The target is a toxin from Candidatus Microthrix parvicella: MTGPRYELVPAALRHHIDIDDTLHAIDKALSEFHLDAEPPRRPHDRVLVIGPDRSGLLLEVVHIPTDTAYRVIHSMRLRPGTRAKYL

The starting nanobody, numbered sequentially along its chain: QVQLVESGGGVVQAGGSLRLSCAASGSNVRINGMAWYRQAPGNVRRLVAAIFIFTGRINYEDSVRGRFTISRDNAENTVSLQMNSLKPEDTAIYYCNVNYRREGSDEPYDSWGQGTQVTVSS

In silico complex, binder last:
Amino acid sequence: MTGPRYELVPAALRHHIDIDDTLHAIDKALSEFHLDAEPPRRPHDRVLVIGPDRSGLLLEVVHIPTDTAYRVIHSMRLRPGTRAKYL
Amino acid sequence: QVQLVESGGGVVQAGGSLRLSCAASGSNVRINGMAWYRQAPGNVRRLVAAIFIFTGRINYEDSVRGRFTISRDNAENTVSLQMNSLKPEDTAIYYCNVNYRREGSDEPYDSWGQGTQVTVSS
Repeated sequence: MTGPRYELVPAALRHHIDIDDTLHAIDKALSEFHLDAEPPRRPHDRVLVIGPDRSGLLLEVVHIPTDTAYRVIHSMRLRPGTRAKYL
Repeated sequence: QVQLVESGGGVVQAGGSLRLSCAASGSNVRINGMAWYRQAPGNVRRLVAAIFIFTGRINYEDSVRGRFTISRDNAENTVSLQMNSLKPEDTAIYYCNVNYRREGSDEPYDSWGQGTQVTVSS
């Protein structure tokens, strides 16, 4: 049996984070935060992940879980503001 | 606020097992995650294992993967750490951690247990 798959949308590639580093951060997450949906602009619940890339640098990653896959919508180096709020 | 009650530490010989337990209580809170950290003398506190509530994902430090099992009882908001095949290198103070937010807020908070000593003798 297989686990859920990950799908990266174009927005998740905006900050040029390698897909394997993004997946590493999700797999090795230090923290996850449930972000409630905020319709109409954000109609789906999201998960914010803070975790390391393969070299140990922290990323912030946001995904939308679905029944069959996790849709990654954001991946970038952890910003100081995000660090201050969530860590 | 979330209040934590820890139990289960002690002294055991190498190769032995211990089970740590931590019960979390609080009203009007949403728990984001439950975890165990450890701190050996002269070192920083480091993550051992975590359960993330919304996704159900579990993460282990590489040195304990396959030997330790984190589990959660949803009905009691209790997190446990089953520690098998213990080594002297596992000797540390173990801390329960609960990350949460209040209902209606996105502001995260951490609660920490007071810590319990685990000592693995050779």

All structures and binding outcomes here are computed predictions, not measurements.

## Candidate 1

Q: What does N32Y/F52L/R101Y do to the starting nanobody?

A: It is expected to hurt badly. At the start, F52 in CDR2 lies against target A29 through E32, R101 in CDR3 bonds to target H34's backbone and pairs with target D36, and N32 in CDR1 only grazes the surface. Leucine offers less flat surface and tyrosine has no positive charge, but the candidate cannot be placed reliably, so the cause is uncertain.

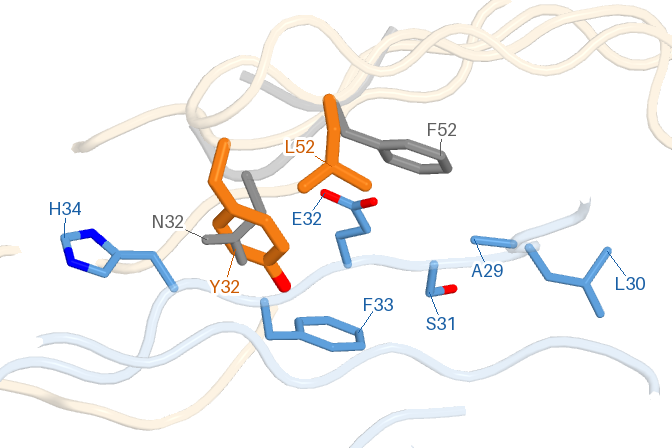
F52L and N32Y laid onto the earlier pose, with old side chains gray, new ones orange and target A29 through H34 blue. Each close-up shows one of several predicted models, with close polar atoms joined by dashes; the discussion ignores those that don't recur across predictions.

## Candidate 2

Q: How does F54Q/N99Y/R101I fare?

A: These changes are expected to hurt greatly, and no dependable pose emerges. F54 in CDR2 normally covers target H34, D45, V47 and P65, while N99 in CDR3 touches target F33. Polar glutamine probably suits that partly greasy patch less well than phenylalanine, and isoleucine cannot replace R101's salt bridge.

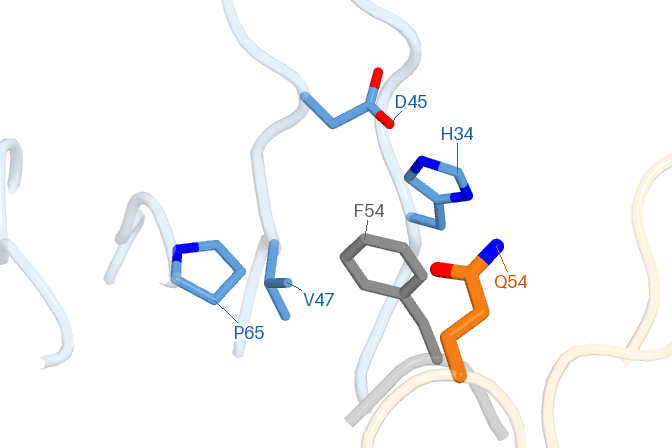
F54Q laid onto the earlier pose beside target H34, D45, V47 and P65.

## Candidate 3

Q: What follows from R57L/R101Q?

A: The pair is expected to hurt severely. R57 in CDR2 starts with salt bridges to target D27 and E32, plus hydrogen bonds to target Y6 and the I26 backbone. The new pose is unresolved, but removing two positive charges that face acidic residues is a plausible cause.

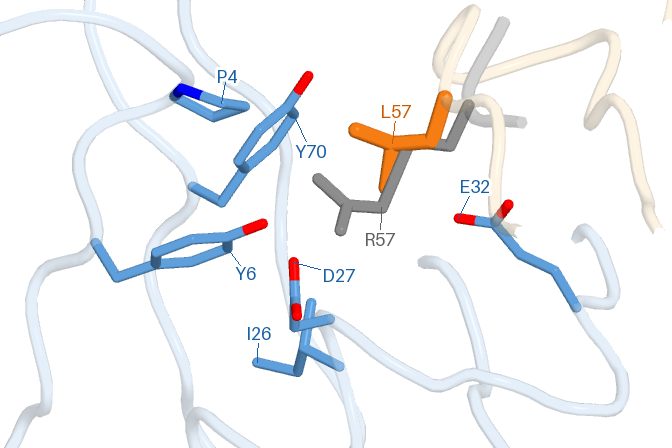
R57L near target Y6, I26, D27 and E32.

## Candidate 4

Q: And R30Q/R57W?

A: This too is expected to hurt badly, leaving no trustworthy pose. R30 in CDR1 had bonded to target H34 and paired with target D36. Neither replacement can form a salt bridge, and tryptophan may also be too bulky for R57's site.

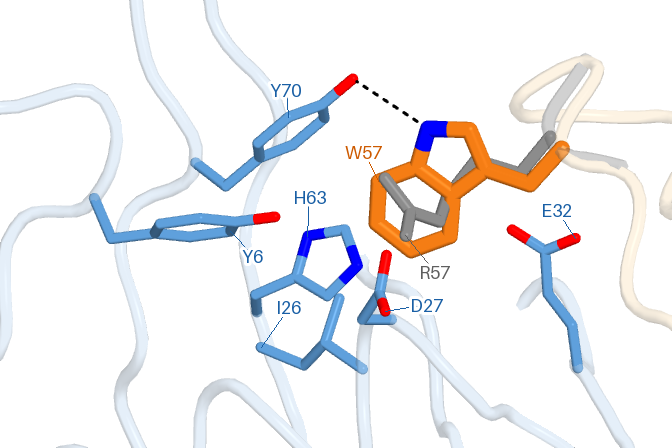
R57W among target Y6, I26, D27, E32 and Y70.

## Candidate 5

Q: What is the effect of N32D/E103D?

A: It is expected to make little difference, so the start remains the running best. Binder D32 settles against target F33, and position 103 in CDR3 has no lasting contact either way. Binder N99 gains a hydrogen bond to target S31 while R101 loses its salt bridge to target D36, so gains and losses may cancel.

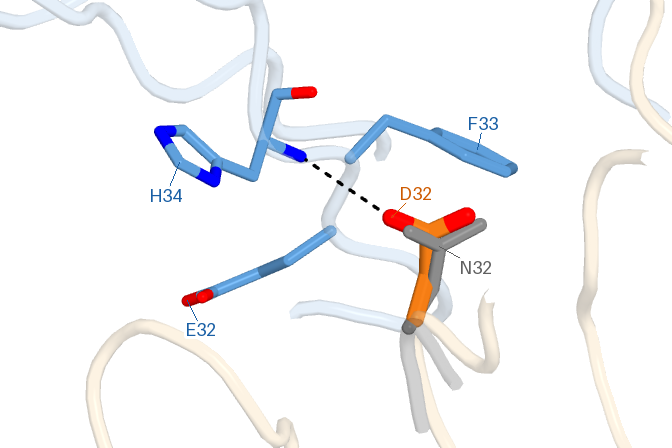
N32D beside target E32, F33 and H34.

## Candidate 6

Q: How does F52S/N99M/D106Y compare with the running best?

A: The trio is expected to hurt heavily. Serine gives up the ring that covers target A29 through E32, methionine replaces a side chain touching target F33, and tyrosine cannot keep the salt bridge from CDR3's D106 to target K85. Without a reliable pose, the new contacts are unknown.

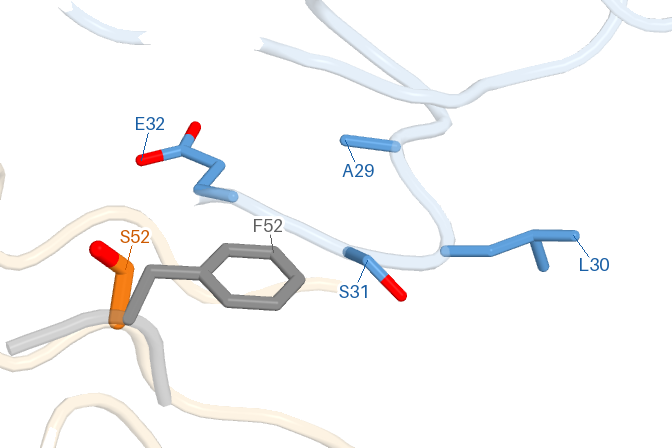
F52S laid onto the earlier pose against target A29 through E32.

## Candidate 7

Q: What happens with F54N/N59W?

A: Together they are expected to hurt a great deal, and the binder's placement becomes uncertain. N59 in CDR2 had rested on target K28 and bonded to the backbone of target K28 and A29. Tryptophan may fit poorly there, while small, polar N54 probably covers target V47 and P65 less well than a ring does.

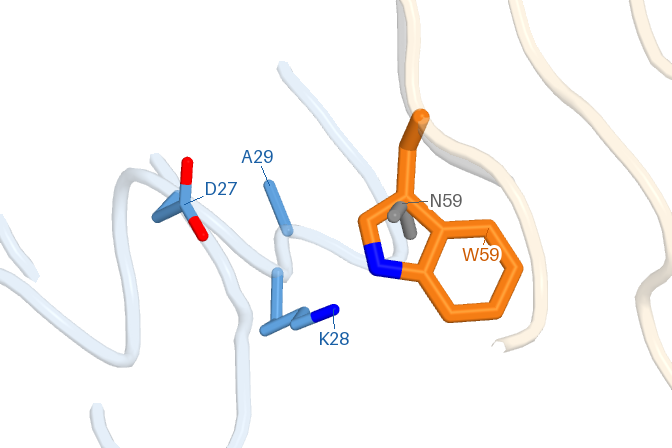
N59W laid onto the earlier pose near target D27, K28 and A29.

## Candidate 8

Q: Where does I31Y/N99K lead?

A: It is expected to help, and it becomes the running best. Position 31 in CDR1 makes no stable contact before or after. K99 trades packing on target F33 for glancing contact with target S31, Y86 and L87, and binder R101 now lies against F33. Binder D106 loses target K85 and sits near the like charge of target E38. These mixed shifts do not clearly explain the gain.

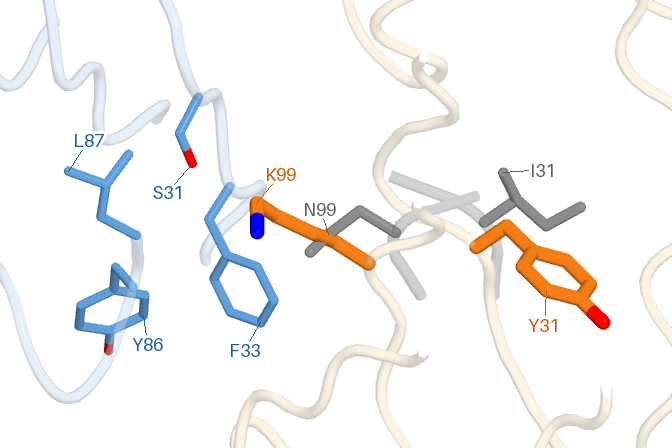
N99K and I31Y with target S31, F33, Y86 and L87.

## Candidate 9

Q: What does R57N/K99R/E107M do to this running best?

A: The combination is expected to hurt. Binder position 57 exchanges a salt bridge with target E32 for a hydrogen bond, and position 107 in CDR3 loses a faint contact with target K85. R99 gains hydrogen bonds to target S31 and the Y86 backbone, but the lost charge at 57 may outweigh them.

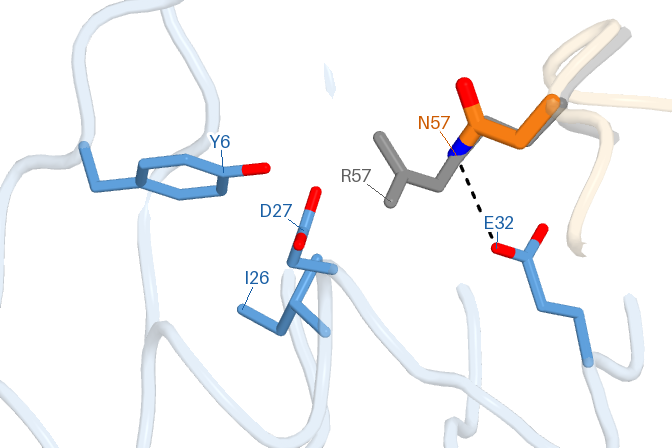
R57N near target Y6, I26, D27 and E32.

## Candidate 10

Q: How about N32Y/E103D?

A: These two are expected to hurt. Binder N32 already rests on target F33, tyrosine extends that contact to target E32, and position 103 still has no steady partner. The contacts do not explain the loss, a reminder that touching more target need not help.

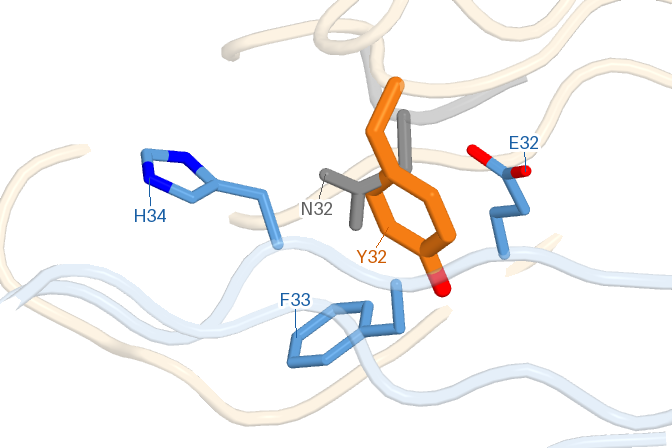
N32Y against target E32, F33 and H34.

## Candidate 11

Q: What comes of F52I/R57S?

A: It is expected to hurt sharply, with no credible pose. Branched isoleucine probably cannot lie along target A29 through E32 as a flat ring does, and short, neutral serine cannot reproduce R57's salt bridge to target E32.

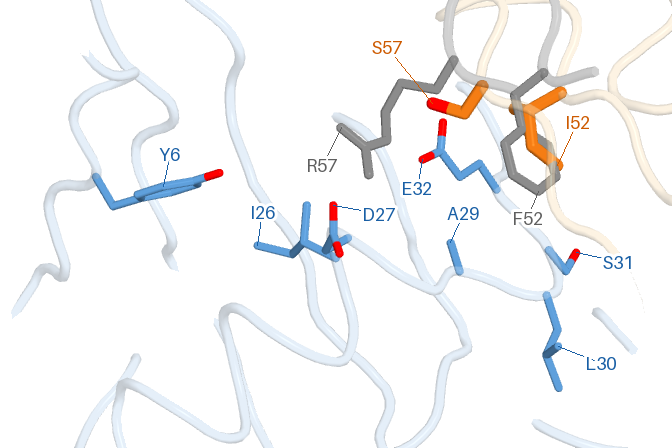
F52I and R57S with target I26, D27 and A29 through E32.

## Candidate 12

Q: How does T55N/R101H turn out?

A: This pairing is expected to hurt greatly, and its pose is undetermined. T55 in CDR2 had bonded to target E32 and touched target V47, a double role suited to its hydroxyl and methyl groups. Asparagine lacks that methyl. Histidine, shorter than arginine and mostly neutral, is probably a poorer partner for target D36.

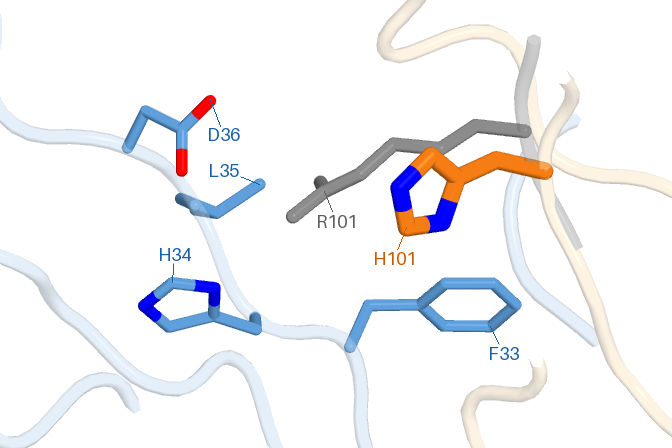
R101H beside target F33 through D36.

## Candidate 13

Q: What does K99N/D106G bring?

A: The changes are expected to hurt. G106 removes a like charge near target E38, but N99 only brushes target F33 in place of lysine's light contacts, and binder R101 comes off F33. Lysine at 99 may help arrange CDR3, or glycine at 106 may loosen it.

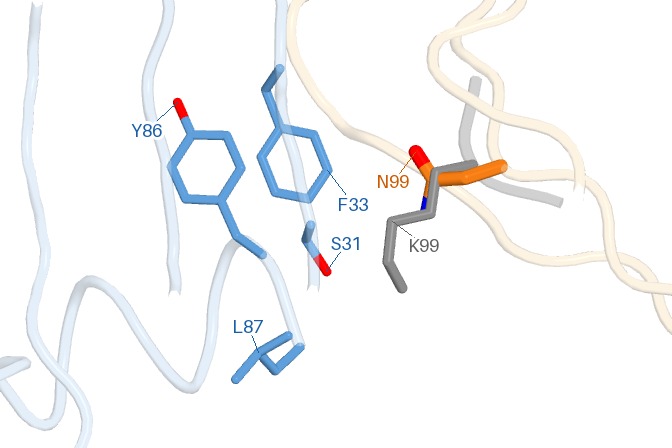
K99N with target S31, F33, Y86 and L87.

## Candidate 14

Q: What is the outcome of F52Y/N59Y?

A: The pair is expected to help, and both changes carry forward. Y52 keeps most of the ring's packing and adds hydrogen bonds to the backbone of target A29 and L30, presumably through its hydroxyl. Y59 gives up asparagine's backbone bonds but covers target L30 as well as K28. Binder E107 also gains a salt bridge to target K85. Either tyrosine, or both, could supply the benefit.

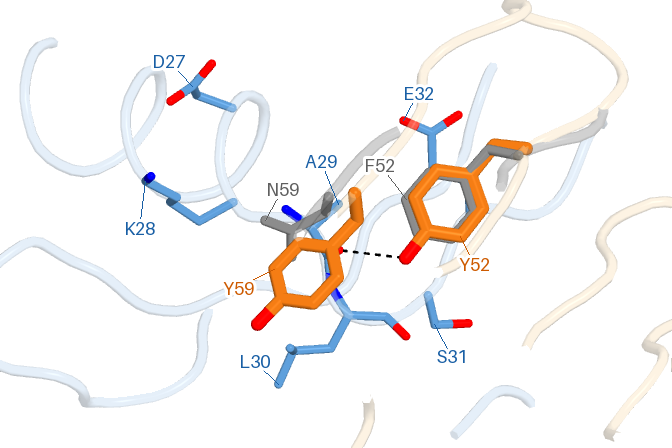
F52Y and N59Y along target D27 through E32.

## Candidate 15

Q: How does the running best respond to N32Y/Y59V/R101Q?

A: This set is expected to hurt badly. Q101 still touches target F33 but loses the bonds to target H34 and the salt bridge to D36. Y32 drops asparagine's bond to the target H34 backbone, V59 no longer reaches target L30, and binder R57 loses target D27 and Y70. The damage appears to be spread across all three loops.

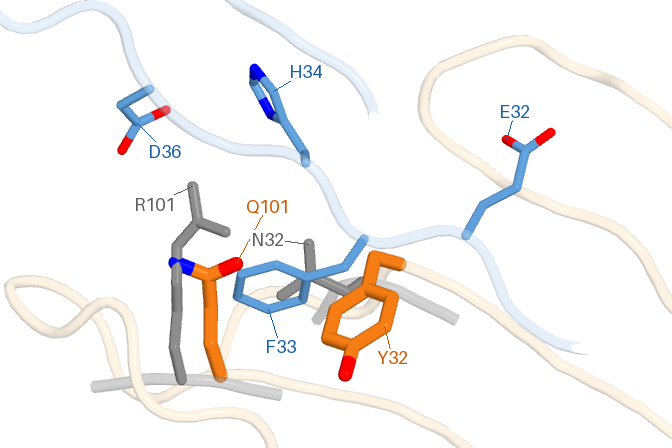
R101Q and N32Y near target E32, F33, H34 and D36.

## Candidate 16

Q: What about G33S/R101K/S105G?

A: It is expected to help, giving a new running best. K101 keeps arginine's hydrogen bonds to target H34, packing on F33 and salt bridge to D36, which suggests that either long, positive side chain can serve. In CDR3, G105 now grazes target D36 and D106 rests against it, perhaps because glycine lets the loop bend closer. Binder position 33 in CDR1 has no regular contact either way, and no single change can be credited.

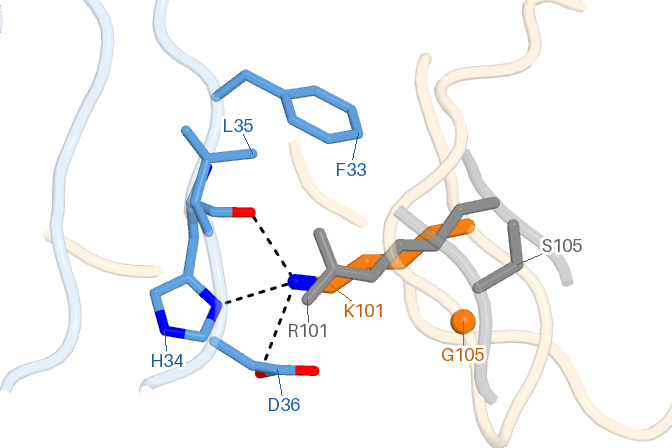
R101K and S105G beside target F33 through D36.

## Candidate 17

Q: How does Y52E/T55S do?

A: These changes are expected to hurt severely. E52 loses tyrosine's backbone bonds and most of its packing, and it puts a negative charge beside target E32, probably causing repulsion. S55 keeps the hydrogen bond to target E32 but, lacking the methyl, loses target V47. Binder Y59 also slips off target K28.

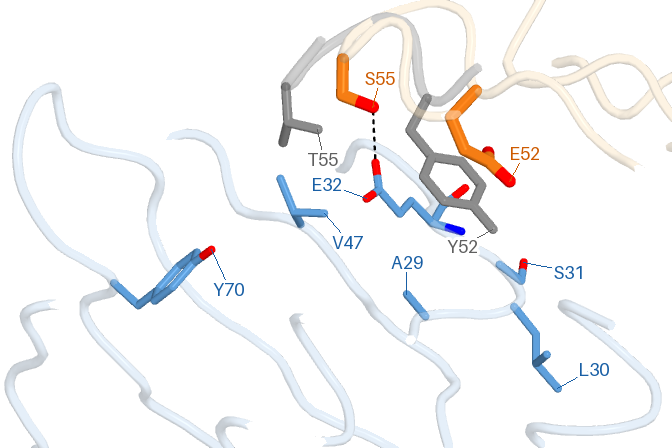
Y52E and T55S with target A29 through E32 and V47.

## Candidate 18

Q: What results from Y52F/K99N?

A: Restoring these starting residues is expected to hurt, so the running best stands. F52 lacks the hydroxyl to bond with the backbone of target A29 and L30. N99 returns to target F33, while binder K101 loses that packing and a hydrogen bond to target H34. New contacts from binder R57 to target A29 and binder D106 to target K85 apparently do not compensate.

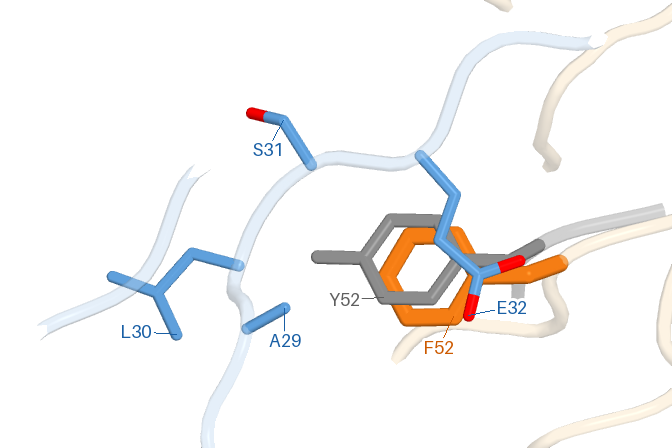
Y52F against target A29 through E32.

## The resulting design

The overall best is candidate 16, which carries I31Y/G33S/F52Y/N59Y/N99K/R101K/S105G. Together, these changes are expected to help greatly relative to the start, and the interface is predicted with confidence.

Its sequence: QVQLVESGGGVVQAGGSLRLSCAASGSNVRYNSMAWYRQAPGNVRRLVAAIYIFTGRIYYEDSVRGRFTISRDNAENTVSLQMNSLKPEDTAIYYCNVKYKREGGDEPYDSWGQGTQVTVSS

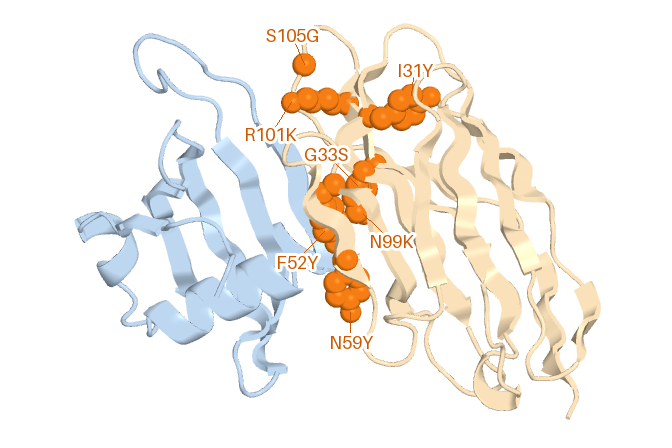
The whole final complex, with the target pale blue, the binder pale orange and side chains that differ from the start as orange spheres.

## What this target wants

The predictions favor a binder that follows target I26 through D36, covering it with rings, bonding to its backbone and meeting its acidic side chains with positive charges. Every candidate combines changes, so preferences at single positions are inferences.

In CDR2, they favor tyrosine at 52 for packing and backbone bonds, tyrosine at 59 over target K28 and L30, and phenylalanine at 54 over target H34, V47 and P65. Binder T55 serves target E32 and V47, while R57 pairs with target D27 or E32, depending on the design.

Near target H34 and D36, they favor lysine or arginine at binder position 101, supported by R30 and a small polar residue at 32. Lysine at 99 appears in every improved design, possibly because it leaves target F33 available to position 101. Further along CDR3, E107 pairs with target K85, and P108 rests on target F33, K85 and Y86.

The predictions disfavor candidates that remove the positive charge at binder position 57 or 101, give up the ring at 52 or 54, place tyrosine at 32, or put an acid at 52 beside target E32.